Substitutions in a minibinder against a bacterial methyltransferase

The target is a bacterial methylated-DNA--[protein]-cysteine S-methyltransferase.

Target sequence: MPAHDVILTAPMCRLGASFTGGALTRLDFLPLDTPVSTQLDARARQLARELDAYWQNPAHPIDVLFVPQGTPFQLRVWRTLMAIPAGQQTTYGTLAKLLGTAPRAVGQACGANPLPILIPCHRVVAASGLGGFMHSSSGAPLDVKTWLLAHERRAD

Starting binder sequence: MSKLDEQIEAPEEFDEEETEAVKKEIAEISGLPIEHALALSFYRELGDTKNYNALKKLLIEEVKKQ

All structures here are predicted, and every binding outcome is computed from their interfaces rather than measured.

Problem: How does Y43R+N51D, in binder helices 3 and 4, compare with the starting design?

Solution: Predicted affinity is far lower, so the start remains the running best. Originally, Tyr43 and Asn51 both touch target Leu65, and Tyr43 also lies against target Phe66, hydrogen-bonding to its backbone. The variant cannot be placed reliably, perhaps because charges suit this nonpolar patch poorly.

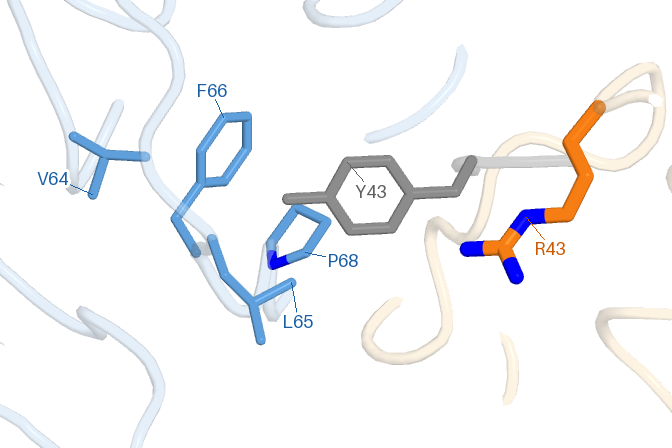
Y43R, overlaid on the earlier pose near target Val64, Leu65, Phe66 and Pro68, with the old side chain gray, the new orange and target residues blue. Dashes in these pictures mark polar contacts in a single prediction; the text follows the consensus of the predictions, so the two can differ.

Problem: What does H36F+N51Q do in helices 3 and 4?

Solution: It ranks higher and becomes the running best. His36 has no steady partner, whereas Phe36 rests on target Thr20, Ala23, Thr25 and Val67. Gln51 still touches target Leu65 and, being longer, reaches target Asp63 with a hydrogen bond. Either substitution may help, and the pose also shifts, bringing binder Ala39 against target Val67.

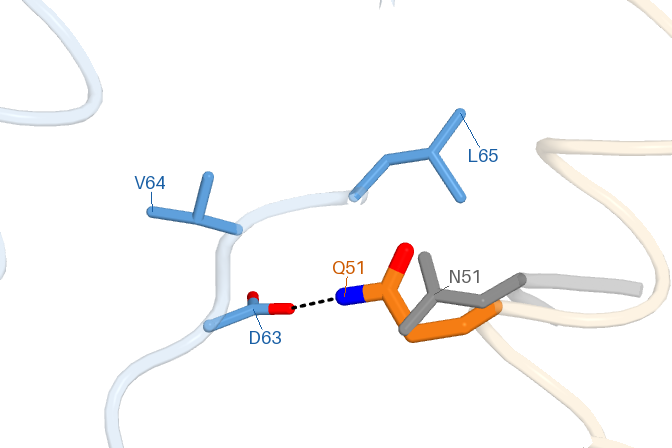
N51Q beside target Asp63, Val64 and Leu65.

Problem: How does E9K+E35S, in helices 1 and 3, fare?

Solution: Predicted affinity rises, and both substitutions are kept. Position 9 makes no lasting contact, and Ser35 touches target Gln69 as Glu35 does, so the contacts leave the gain unexplained.

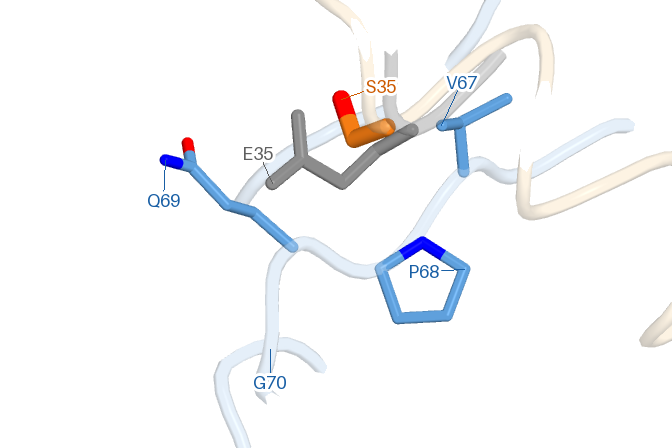
E35S near target Val67, Pro68, Gln69 and Gly70.

Problem: What follows from S35N+A39I, both in helix 3?

Solution: A large predicted loss follows, and the pair is dropped. In the running best, Ser35 meets target Gln69 and Ala39 meets target Val67. The variant has no dependable pose, suggesting that there is little room here for larger side chains.

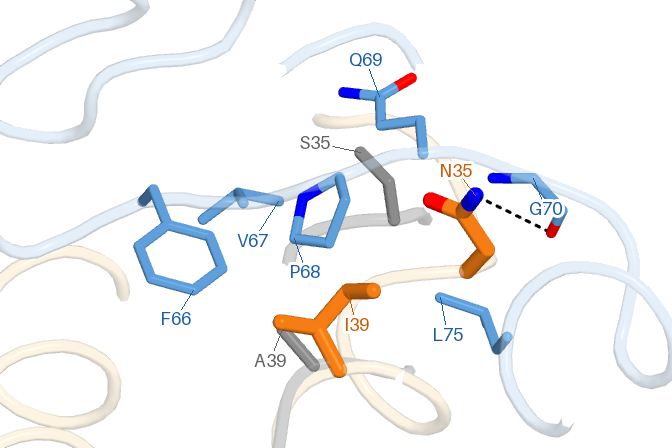
S35N+A39I along target Phe66 to Gly70 and Leu75.

Problem: Where does S35A+Q51N rank?

Solution: It ranks far lower and is discarded. Ala35 still touches target Gln69 and Asn51 still touches target Leu65, but the shorter amide loses the hydrogen bond to target Asp63. That is a plausible cause, though the pair does not isolate it.

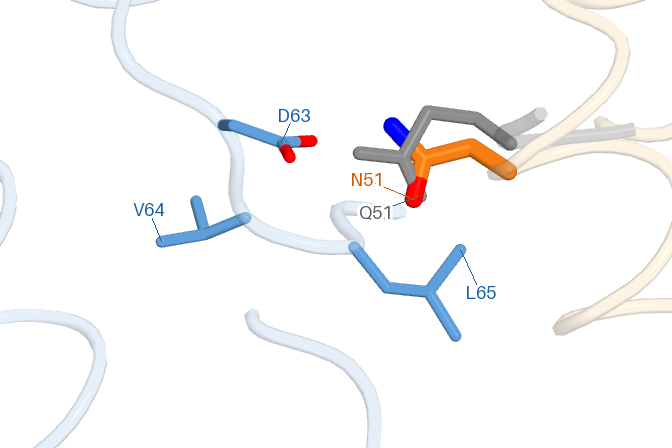
Q51N beside target Asp63, Val64 and Leu65.

Problem: What is the effect of P11L+T19S+L38D, in helix 1, a loop and helix 3?

Solution: The calculation favors it, making it the running best. Positions 11 and 19 have no steady target partners, and Asp38 lies against target Leu75 just as Leu38 does. These contacts offer no clear reason for the gain.

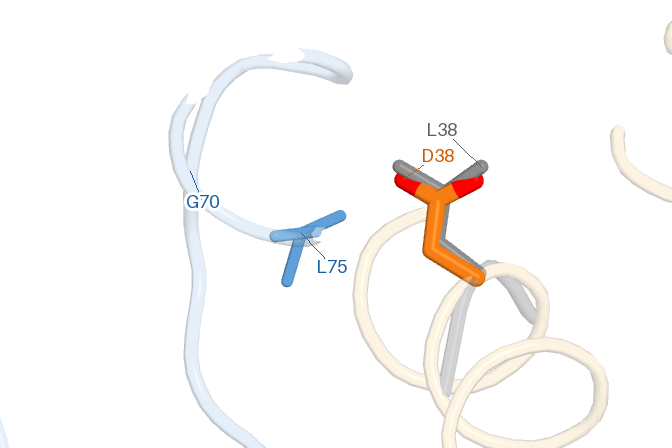
L38D near target Gly70 and Leu75.

Problem: How does Q51G+N53R, in helix 4, change the prediction?

Solution: Predicted affinity falls, so neither is kept. Glycine gives up the hydrogen bond to target Asp63 and only grazes target Leu65, while Arg53 finds no partner. Binder Ala54 and Leu58 now reach that leucine, apparently without compensating. Glycine may also weaken the helix.

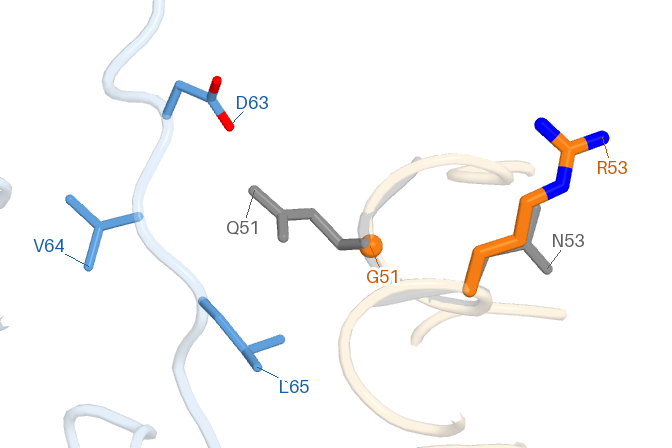
Q51G+N53R near target Asp63, Val64 and Leu65.

Problem: What happens with A37V+L46Q in helix 3?

Solution: The variant is strongly disfavored by the calculation and set aside. Leu46 sits against target Arg79 and Met82; Gln46 keeps the methionine contact and hydrogen-bonds to the arginine's backbone. Position 37 stays off the interface, while binder Asp38 loses target Leu75. The new bond may not repay the lost nonpolar packing, or valine may strain the helix.

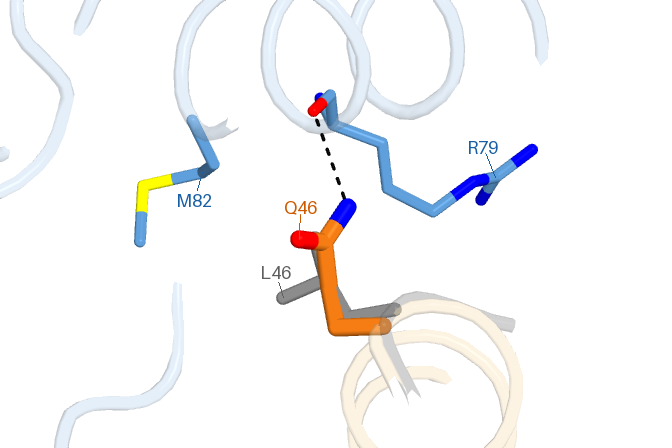
L46Q beside target Arg79 and Met82.

Problem: How does A39I+K50E, in helices 3 and 4, compare?

Solution: Predicted affinity is much lower, and the running best stands. No reliable pose emerges. Isoleucine may crowd target Val67 where Ala39 fits, and glutamate would replace the salt bridge from Lys50 to target Asp63 with like charges.

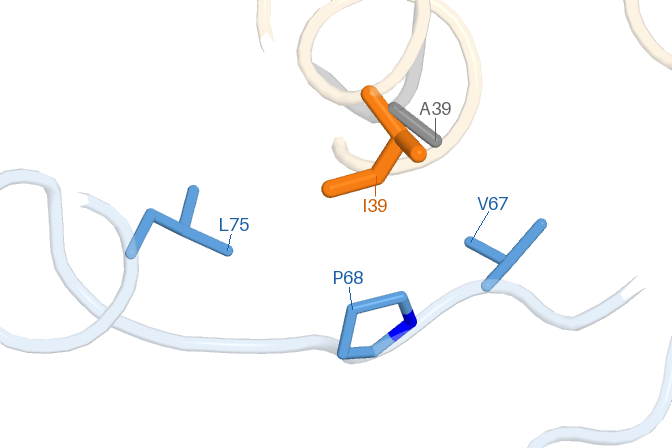
A39I near target Val67, Pro68 and Leu75.

Problem: What does F36L do alone?

Solution: Predicted affinity falls sharply, so Phe36 stays. Leu36 holds on to target Val67 but loses target Thr20, Ala23 and Thr25. This lone substitution shows that position 36 matters, probably because a broad, flat ring covers strand surface that leucine cannot reach.

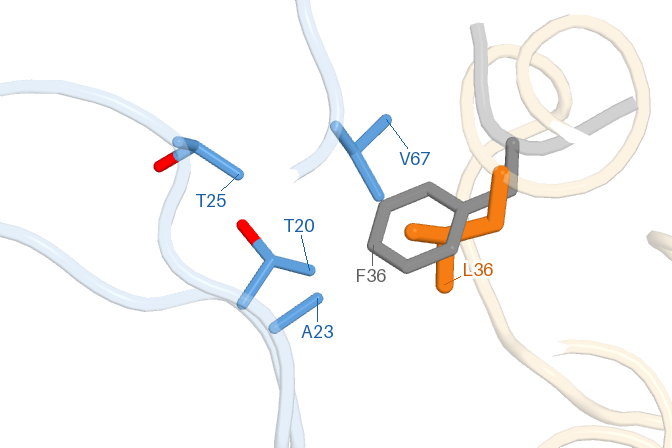
F36L with target Thr20, Ala23, Thr25 and Val67.

Problem: Where does F42S+E45M, in helix 3, rank?

Solution: It ranks far lower and is not carried forward. Phe42 nestles among target Phe66, Pro68, Trp78 and Arg79, whereas Ser42 reaches only the arginine, with a hydrogen bond. Met45 merely brushes that arginine, losing the salt bridge made by Glu45. Binder Gln51 also loses its bond to target Asp63. Lost aromatic packing and lost charge pairing may both contribute.

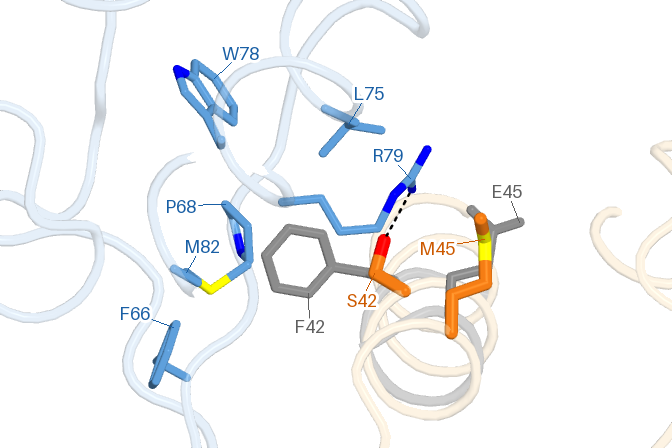
F42S+E45M among target Phe66, Pro68, Trp78 and Arg79.

Problem: What results from L46W+Q51I?

Solution: The result is a large predicted loss, and both are dropped. The variant's placement is uncertain. Tryptophan may be too bulky for the place Leu46 occupies by target Arg79 and Met82, and isoleucine cannot reproduce the bond from Gln51 to target Asp63.

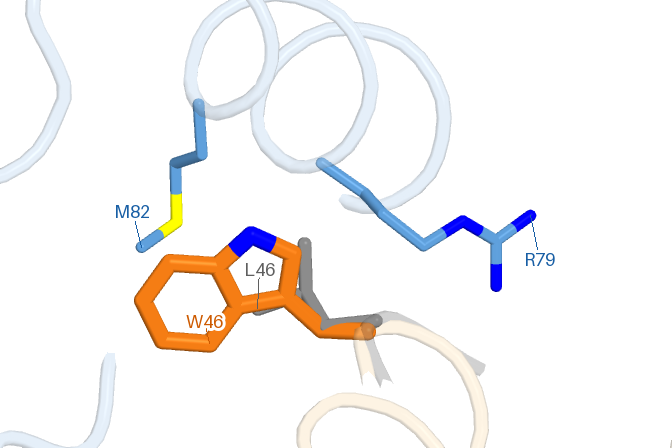
L46W beside target Arg79 and Met82.

Problem: How does Q7M, in helix 1, fare?

Solution: Predicted affinity is higher, and Met7 joins the running best. Neither side chain steadily touches the target. Binder Leu58 gains a contact with target Leu65, so the effect may be indirect.

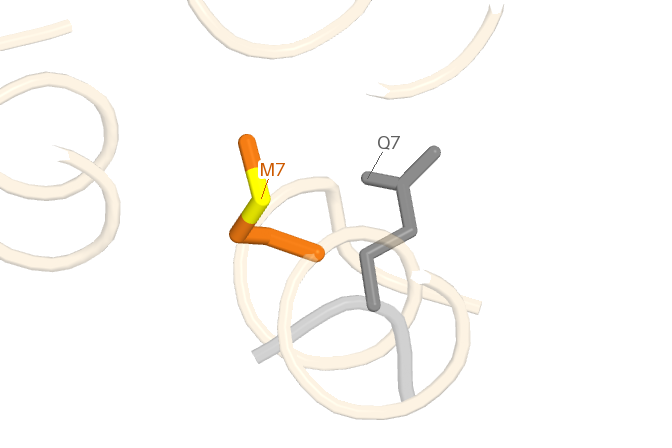
Q7M, with no target residue close enough to draw.

Problem: What is the effect of Y43M+Q51N?

Solution: The variant ranks lower and is not kept. Met43 touches target Phe66 but lacks tyrosine's hydrogen bond to that backbone and its contact with target Leu65. Asn51 again misses target Asp63, and binder Phe36 loses target Thr25. Packing alone seems not to replace the hydrogen bonds.

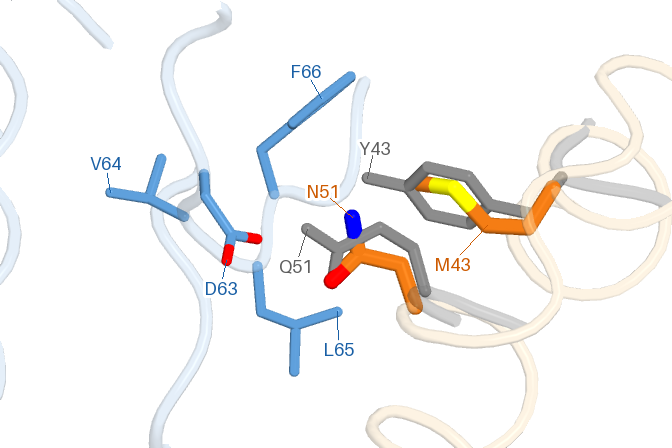
Y43M+Q51N along target Asp63 to Phe66.

Problem: What happens with P33L+Y43M+Q51M, spanning a loop and helices 3 and 4?

Solution: The calculation strongly disfavors it, leaving the running best unchanged. There is no trustworthy pose to inspect. Pro33 has no steady target contact but may shape the loop, and methionines cannot donate the hydrogen bonds to target Phe66 and Asp63.

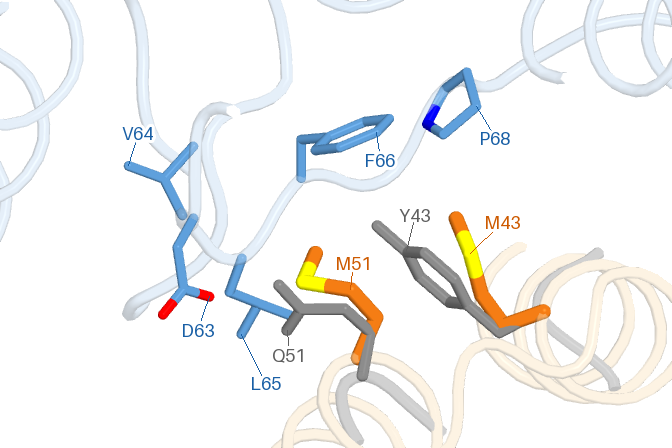
Y43M+Q51M near target Asp63 to Phe66 and Pro68.

Problem: How does E17D+K24E+S35A, in a loop and helices 2 and 3, compare?

Solution: Predicted affinity is about unchanged, and the running best stays. Positions 17 and 24 lack steady contacts, and Ala35 keeps target Gln69, although binder Phe36 loses target Thr25. Alanine's apparent tolerance here points to Q51N as the likelier cause of the loss with S35A+Q51N.

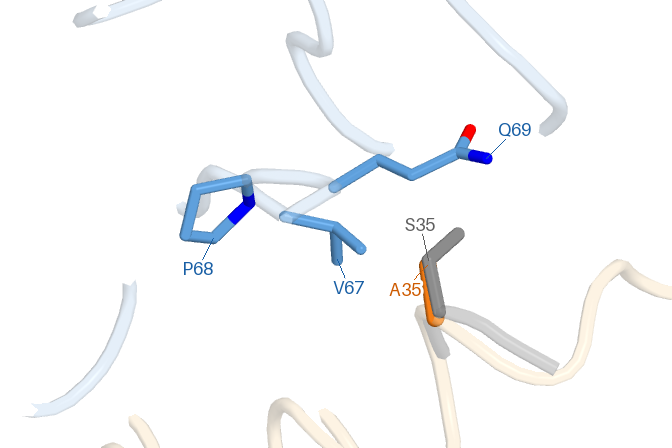
S35A near target Val67, Pro68 and Gln69.

Problem: What does A39L+K50G do?

Solution: Predicted affinity falls steeply, and neither is kept. The binder finds no convincing position on the target. Leucine adds bulk where Ala39 meets target Val67, and glycine removes the lysine that pairs with target Asp63. Either could be responsible.

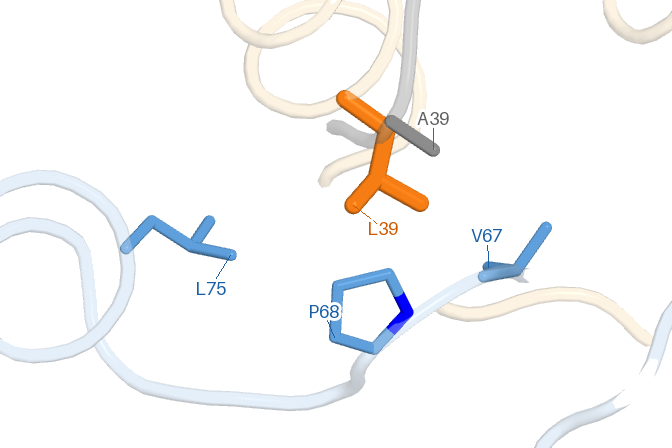
A39L near target Val67, Pro68 and Leu75.

The overall best design carries Q7M+E9K+P11L+T19S+E35S+H36F+L38D+N51Q. It ranks far higher than the start, and its interface is predicted with confidence.

Final binder sequence: MSKLDEMIKALEEFDEEESEAVKKEIAEISGLPISFADALSFYRELGDTKQYNALKKLLIEEVKKQ

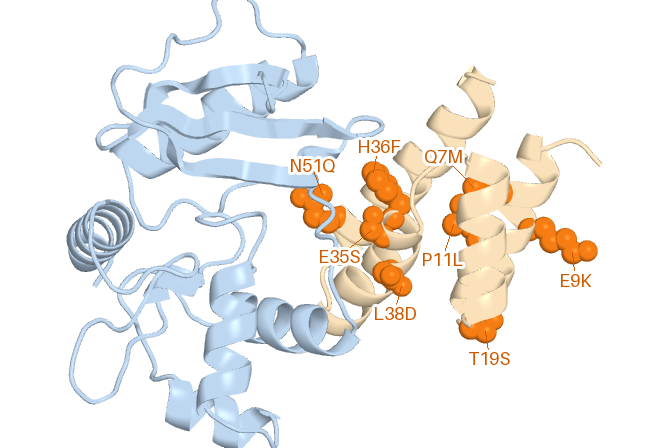
The final complex, with the target pale blue, the binder pale orange and side chains that differ from the start as orange spheres.

The predictions favor an interface carried by binder helices 3 and 4. The clearest preference is for aromatic Phe36 over target Thr20, Ala23, Thr25 and Val67. Evidence from combined substitutions also supports Phe42 among target Phe66, Pro68, Trp78 and Arg79, a small Ala39 against target Val67, and a medium-sized nonpolar Leu46 by target Met82. Binder Leu58, never varied, extends the packing to target Gly22, Ala23 and Leu65.

Around this core, the predictions favor matched polar partners: Tyr43 bonding to the backbone of target Phe66, acidic Glu45 facing target Arg79, and basic Lys50 and the long amide of Gln51 meeting target Asp63. Binder position 35 accepts serine or alanine, and position 38 accepts aspartate. The calculation disfavors variants that enlarge position 39, remove the ring at 36, 42 or 43, make 46 polar or very bulky, or give up the bonds to target Asp63 and Arg79.